# Design review: a minibinder for a FecR domain protein

The target is a FecR protein domain-containing protein from Rhodospirillales.

Target sequence: MTLRSRPAAALLASILLTSPAWAADPIGLVKTLSGDATVTRGEQVVPLTAGADLFRDDMVATDADSSLGITFRDDTTLSMGPKSRVALNDFAFDPAHDDVKLGVHMQKGTFSMTSGQTAKLAPDKVSVTTPTMTIGIRGTSFLIEVAGDE

Starting binder: SSEDEKIIREFQRIAQKFLEQERKKLEEADGPSYSEVGAWAKYKDKNGEERTLSMSAEFRKRR

Structure prediction before any mutation:
């Protein structure tokens, strides 16, 4: 029982306790899932389950006969039908510092989107893009079918 | 151009479907009695210039 074993253990414990600070904050979660869906996160493709956290820059995909519902931290909801892909390009929700935004890219498939707080506070900060256009709405929700890349 | 016409028709189809869905919400028992809704799109034409399309409507519940 010497001071030398305590400093080495304390150093390792300090490093371990402080190292996980790079965990990103979730931007939303999978509220519902029927069938199979995945997220591409960096180079990894991970199966999704209901309750899974979603992060900025995630790409979410649904298989055939599948559907998935996302709830973002600003209460925006995004439902995906079969054979759909969406990139979650941008998100911030800190209204106390006027930092609100939501950006998604709908690559292909069928989607339903219901407006949340970002659309109410700053509608021009909601960006929905497809391969051909950038779309904005003023309303409660919309349904869209995107043919995808041809 | 023919390319622009295809994008314009795609937006019109999306916007008309959206407006009809918003109109139908006023028919729900617990739906709103009034809505003011709109859709817009931005796209780049074949010359690289940004173009804007829009469609809007105002709906009131039948009384």
């Amino acid at each position: 029982m010497t001071l030398r074993s305590r400093p080495a253990a304390a150093l390792l414990a300090s490093i371990l306790l402080t190292s996980p600070a790079w965990a990103a904050d979730p931007i939303g979660l999978v509220k519902t899932l029927s069938g199979d869906a995945t997220v591409t996160r960096g180079e990894q493709v991970v199966p999704l389950t209901a309750g899974a956290d979603l992060f900025r820059d995630d790409m979410v995909a649904t298989d055939a006969d599948s559907s998935l519902g996302i709830t973002f931290r600003d209460d925006t909801t995004l439902s995906m039908g079969p054979k759909s892909r969406v990139a979650l390009n941008d998100f911030a929700f800190d209204p106390a510092h006027d930092d609100v935004k939501l950006g998604v890219h709908m690559q292909k498939g069928t989607f339903s989107m219901t407006s949340g707080q970002t659309a109410k506070l700053a509608p021009d900060k909601v960006s929905v893009t497809t391969p051909t256009m950038t779309i904005g709405i003023r309303g409660t929700s919309f349904l869209i079918e995107v043919a995808g890349d041809e | 151009s023919s390319e622009d016409e295809k994008i314009i028709r795609e937006f019109q189809r999306i916007a008309q479907k959206f407006l009809e869905q918003e109109r139908k919400k006023l028919e729900e028992a617990d739906g709103p009695s009034y809505s003011e809704v709109g859709a817009w799109a931005k796209y780049k034409d074949k010359n690289g210039e940004e173009r804007t399309l829009s469609m809007s409507a105002e709906f009131r519940k039948r009384r």

All structures and binding outcomes here come from prediction, not from measurement.

## 1. Gly38→Tyr

The Gly38→Tyr mutant is predicted to bind more weakly than the starting design. Gly38, in the binder's second strand, makes a backbone-to-backbone hydrogen bond with target Arg138. The mutant cannot be placed reliably on the target. Tyrosine keeps the backbone groups needed for that bond, so its bulky ring may be the difficulty.

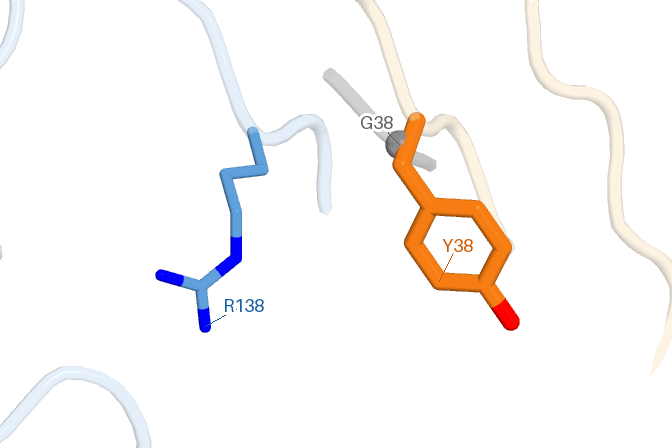
Gly38→Tyr beside target Arg138, with the old side chain gray, the new one orange and target residues blue. Only one of the repeated predictions is pictured each time, with dashes for its possible hydrogen bonds; a bond that most other predictions lack is treated as absent in the text.

## 2. Phe11→Leu

The Phe11→Leu change seems to hurt predicted binding badly. Phe11, in the binder's first helix, rests against target Met133, and with leucine no dependable complex emerges. Methionine packs well against aromatic rings, and a smaller aliphatic side chain probably makes a poor substitute.

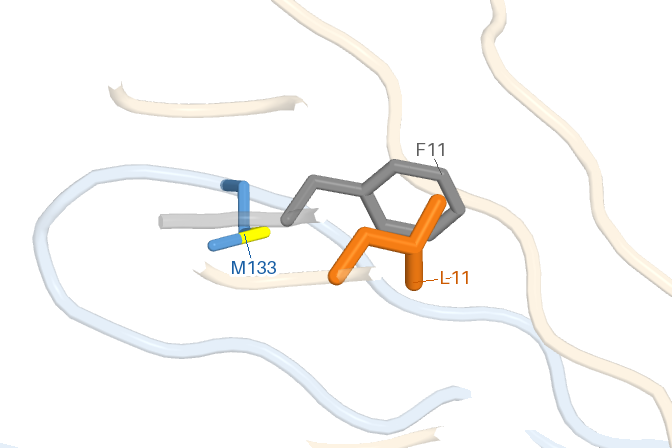
Phe11→Leu beside target Met133.

## 3. Glu22→Met

The predicted outcome of Glu22→Met is a large loss of binding. From the first helix, Glu22 hydrogen-bonds to target Thr140 and to the backbone of Thr140 and Ser141. The mutant's position on the target is uncertain. A carboxylate is well suited to accepting hydrogen bonds from a loop, which methionine does poorly.

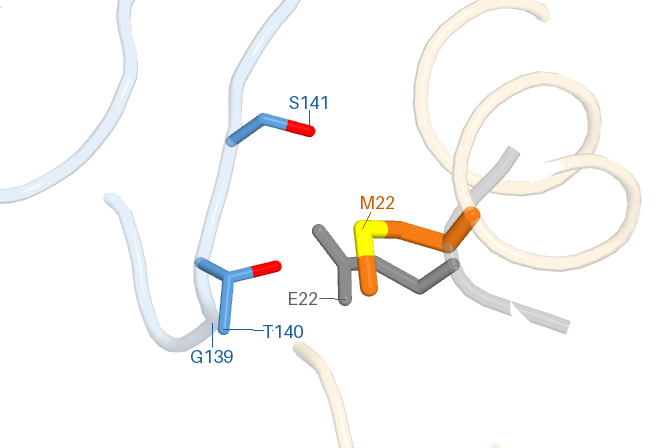
Glu22→Met with target Gly139, Thr140 and Ser141.

## 4. Glu22→Arg/Glu36→Asp

From what the model says, Glu22→Arg/Glu36→Asp likely diminishes binding. No trustworthy pose results. Arginine puts a hydrogen-bond donor where Glu22 offers an acceptor, while aspartate shortens the binder loop residue that forms a salt bridge with target Arg138. Either mutation could be responsible.

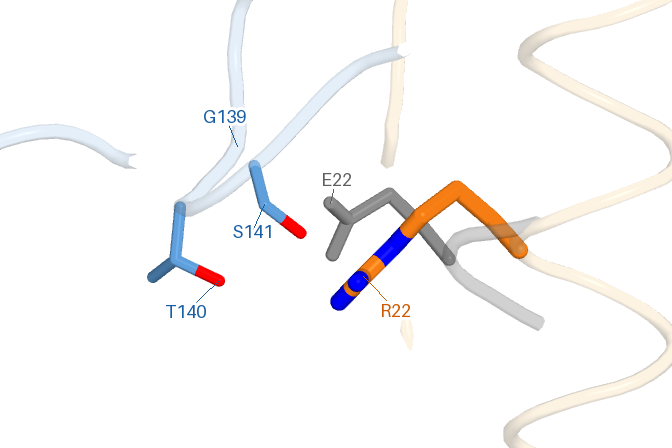
Glu22→Arg with target Gly139, Thr140 and Ser141.

## 5. Gln21→Ile

With Gln21→Ile, the binder is predicted to bind more strongly than the starting design. Gln21, in the first helix, lies against target Leu143. Isoleucine keeps that contact and also reaches target Phe142, although binder Lys25 loses its hydrogen bond to target Ser141. A nonpolar side chain plausibly suits this hydrophobic patch better than an amide. This mutant becomes the best design so far.

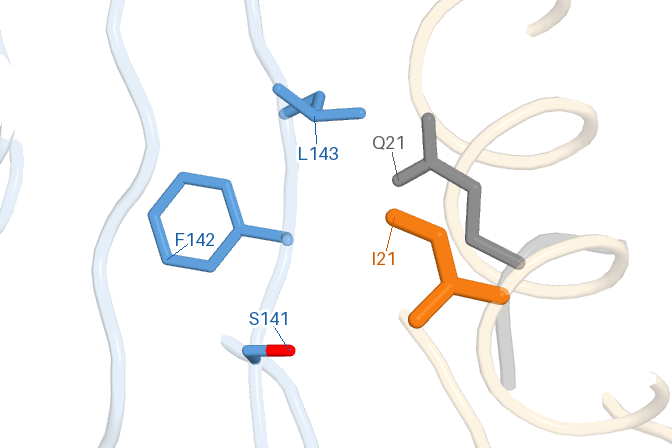
Gln21→Ile with target Ser141, Phe142 and Leu143.

## 6. Phe11→Arg

Phe11→Arg appears to hurt severely in the prediction, and the mutation is dropped. The ring that meets target Met133 gives way to a flexible, charged side chain, and the binder no longer docks convincingly. Together with the leucine result, this suggests a need for an aromatic group.

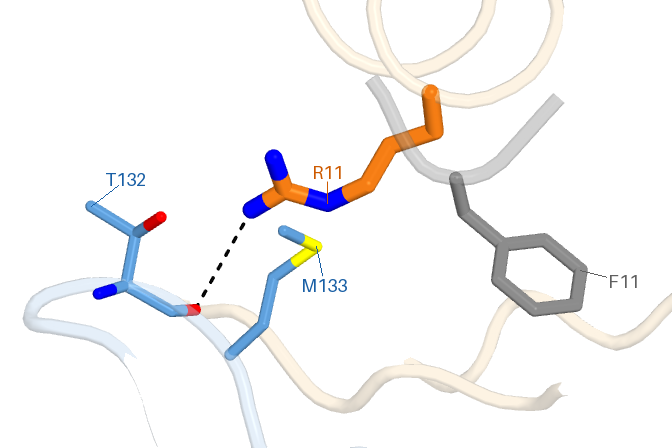
Phe11→Arg with target Thr132 and Met133.

## 7. Glu10→Gln

The computed outcome of Glu10→Gln is no real change in binding. Like glutamate, glutamine at this helix position hydrogen-bonds to target Thr132 and leans on Met133. It adds a hydrogen bond to the backbone of target Glu145, with no evident benefit. The charge therefore seems dispensable, but the best design so far keeps Glu10.

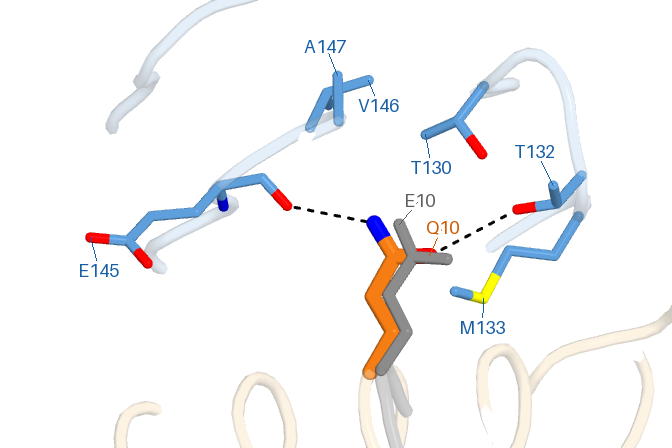
Glu10→Gln with nearby target residues, including Thr132, Met133 and Glu145.

## 8. Ile7→Gln/Phe11→Leu

According to the model, Ile7→Gln/Phe11→Leu likely diminishes binding sharply. In the best design so far, these helix residues sit against target Thr132 and Met133, respectively, whereas the mutant has no reliable placement. Leu11 alone is very damaging in the starting design, so little can be inferred about Gln7.

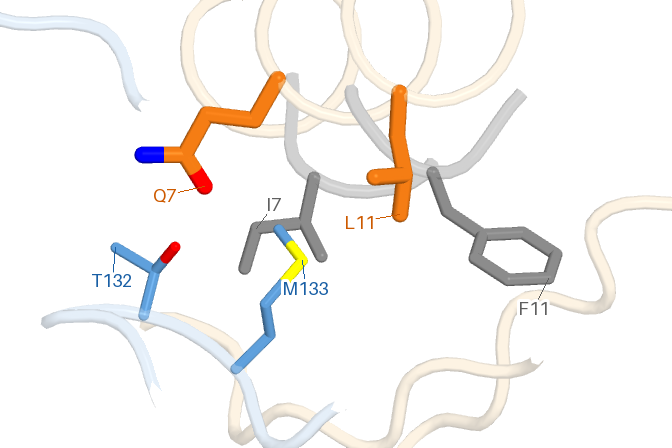
Ile7→Gln/Phe11→Leu with target Thr132 and Met133.

## 9. Lys17→Asn/Lys42→Met

The Lys17→Asn/Lys42→Met mutant is expected to bind more weakly than the best design so far. In the helix, Lys17 only grazes target Glu145, and asparagine grazes Leu143 instead. In the second strand, Met42 preserves the backbone hydrogen bond to target Thr134, and elsewhere binder Lys25 regains its bond to target Ser141. These contacts do not explain the decline, though the loss of positive charge might contribute.

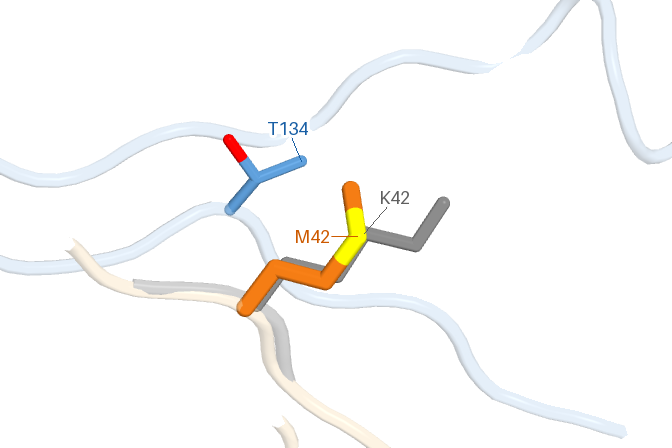
Lys42→Met beside target Thr134.

## 10. Lys42→Phe

The Lys42→Phe change seems to hurt predicted binding greatly. Lys42 pairs with target Thr134 through its backbone, which phenylalanine could also do, yet the modelled complex becomes unreliable. Both nonpolar replacements here appear in weaker mutants, hinting that lysine's charge or polarity matters in a way the contacts do not show.

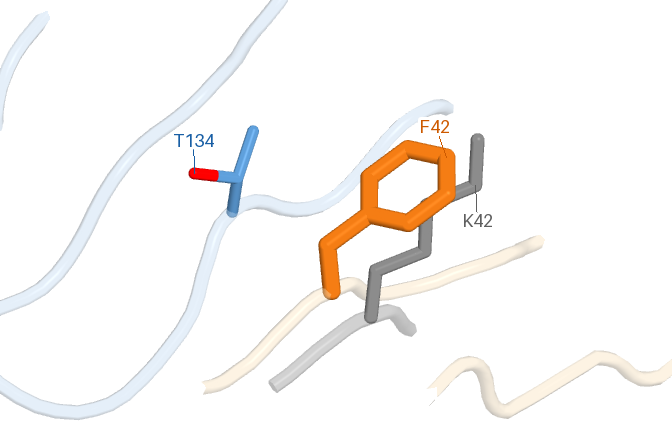
Lys42→Phe beside target Thr134.

## 11. Glu22→Tyr/Val37→Glu

The outcome of Glu22→Tyr/Val37→Glu is a steep loss of predicted binding. Beforehand, Glu22 meets target Gly139 and hydrogen-bonds to Thr140, while Val37, in a binder loop, brushes target Arg138 and Gly139. The mutant yields no credible pose. Losing the carboxylate at position 22 is a plausible cause, but Glu37 may share the blame.

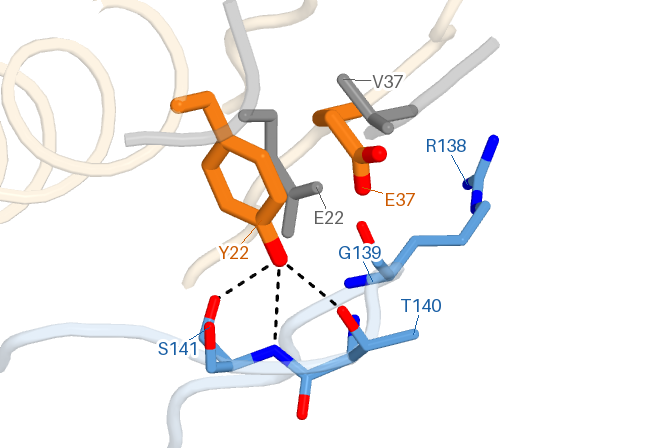
Glu22→Tyr/Val37→Glu with target Arg138, Gly139, Thr140 and Ser141.

## 12. Arg13→Lys/Ala39→Ile

From what the model says, Arg13→Lys/Ala39→Ile likely enhances binding. Neither residue at helix position 13 makes lasting contact with the target. In the second strand, Ala39 scarcely reaches target Gly136 and Ile137, whereas isoleucine packs against Ile135 and Ile137. Its branched, nonpolar side chain suits both a strand and these neighbors, making it the likelier contributor, though it is not tested alone. Binder Ile21 loses contact with target Phe142. Both mutations join Ile21 in the best design so far.

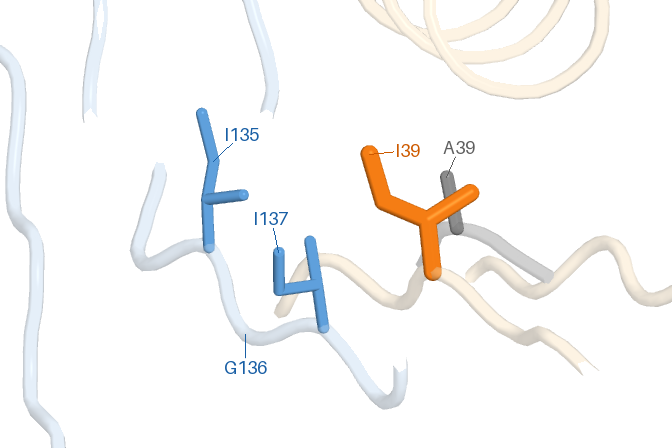
Ala39→Ile with target Ile135, Gly136 and Ile137.

## 13. Glu10→Leu/Val37→Glu

With Glu10→Leu/Val37→Glu, the binder is predicted to bind far more weakly than the best design so far. Leu10 stays against target Met133 but gives up the hydrogen bond to Thr132. Binder Phe11 also loses contact with Met133, while binder Ile7 gains it. Glu37, like valine, only skims target Arg138 and Gly139. The disturbance around Met133 could explain the drop, but Glu37 appears in another much weaker mutant and cannot be cleared.

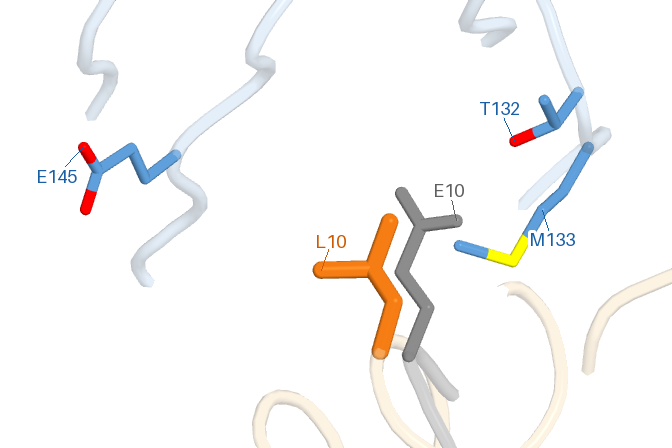
Glu10→Leu with target Thr132, Met133 and Glu145.

## 14. Val37→Pro/Gly38→Glu

The Val37→Pro/Gly38→Glu change seems to help predicted binding. Glu38 retains the backbone hydrogen bond to target Arg138 and adds a salt bridge with it. Position 38 thus has room for a side chain, and a flexible acid appears to suit it better than tyrosine. Pro37 hardly touches Arg138 and no longer brushes Gly139, but may stiffen the binder's loop. Their contributions cannot be separated, and both are carried forward.

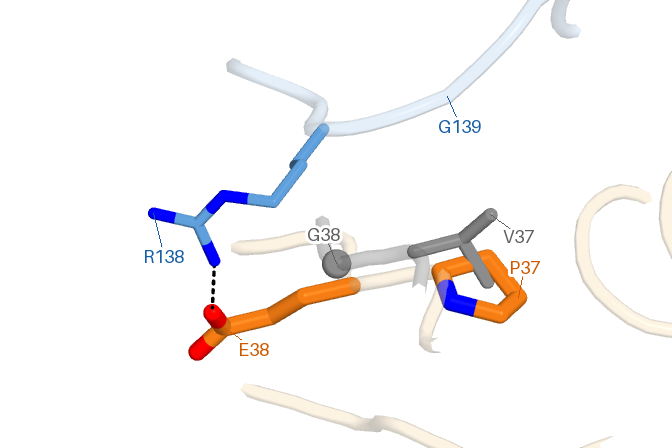
Val37→Pro/Gly38→Glu with target Arg138 and Gly139.

## 15. Glu22→Asp/Glu27→Asp

The predicted outcome of Glu22→Asp/Glu27→Asp is a loss of binding. Asp22 still hydrogen-bonds to target Thr140, including its backbone, but loses the bond to the Ser141 backbone and the packing against Gly139 and Thr140. Reach seems to matter as well as charge. Position 27 has no sustained target contact with either residue, although aspartate there could also weaken the helix.

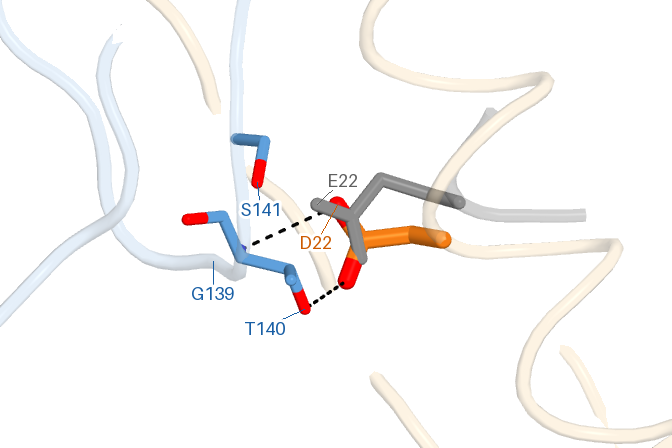
Glu22→Asp with target Gly139, Thr140 and Ser141.

## 16. Ile7→Arg/Phe11→Trp

The model suggests that Ile7→Arg/Phe11→Trp likely diminishes binding. Arg7 keeps isoleucine's contact with target Thr132 and adds a hydrogen bond to its backbone. Trp11 still meets target Met133, and binder Trp40 gains contact with target Arg138. The retained pose fits an aromatic preference at position 11, but the contacts do not account for the decline.

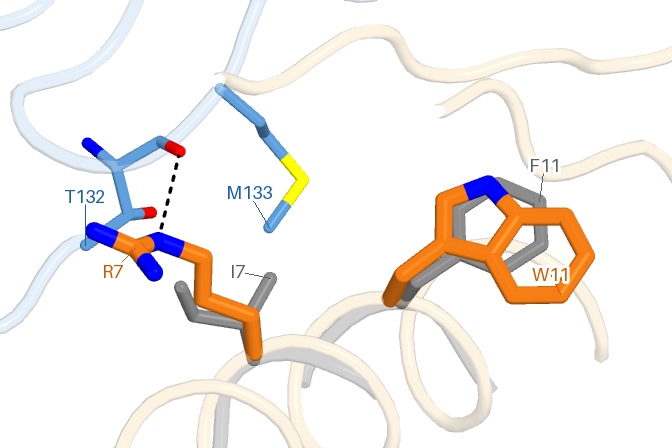
Ile7→Arg/Phe11→Trp with target Thr132 and Met133.

## 17. Glu22→Gln/Ile39→Trp

The Glu22→Gln/Ile39→Trp mutant is predicted to bind far more weakly than the best design so far. Its placement on the target is doubtful. Glutamine keeps glutamate's length but is a weaker hydrogen-bond acceptor for target Thr140 and Ser141, and tryptophan may be too large for the space beside target Ile135 and Ile137. Either or both could cause the loss.

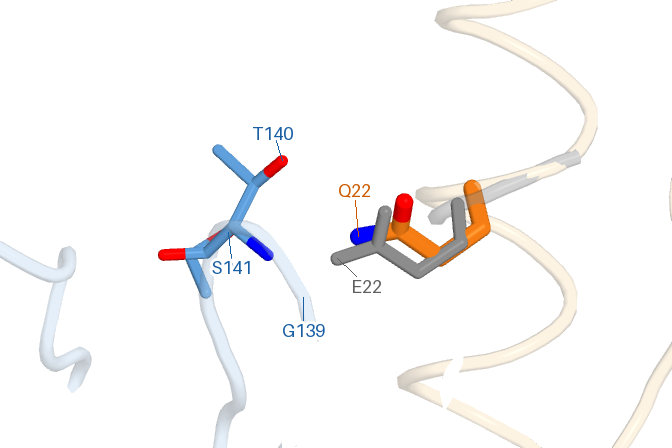
Glu22→Gln, laid onto the earlier design's pose, with target Gly139, Thr140 and Ser141.

## The final design and what the target wants

The best design overall is mutant 14, which carries Arg13→Lys/Gln21→Ile/Val37→Pro/Gly38→Glu/Ala39→Ile. It is predicted to bind far better than the starting design, with a confidently modelled interface.

Final binder: SSEDEKIIREFQKIAQKFLEIERKKLEEADGPSYSEPEIWAKYKDKNGEERTLSMSAEFRKRR

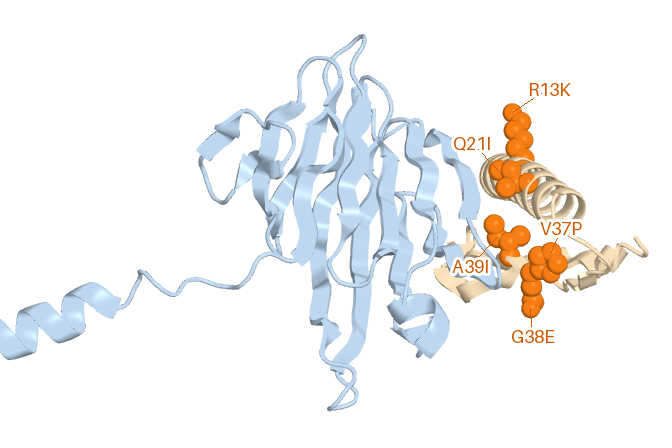
The final complex, with the target pale blue, the binder pale orange and side chains that differ from the start as orange spheres.

The predictions favor a binder that lays a strand and a helix against target residues Thr132 to Ile144. In the strand, binder Glu38, Trp40 and Lys42 pair through their backbones with target Arg138, Gly136 and Thr134. The favored side chains are an acid at 38, following Pro37, a branched hydrophobe at 39 for target Ile135 and Ile137, and lysine at 42.

In the helix, the predictions favor phenylalanine at 11 against target Met133, isoleucine at 21 against Leu143, and glutamate at 22 for Thr140 and Ser141. Position 10 accepts glutamate or glutamine, both of which hydrogen-bond to target Thr132. Binder Ile14, Phe18, Ala41 and Tyr43 supply further packing, but are never varied.

The clearest things to avoid are leucine or arginine at 11, methionine at 22, tyrosine at 38 and phenylalanine at 42, each predicted to weaken binding on its own. Other replacements for Glu22, along with Leu10, Glu37 and Trp39, also warrant caution, though they are tested only alongside another mutation.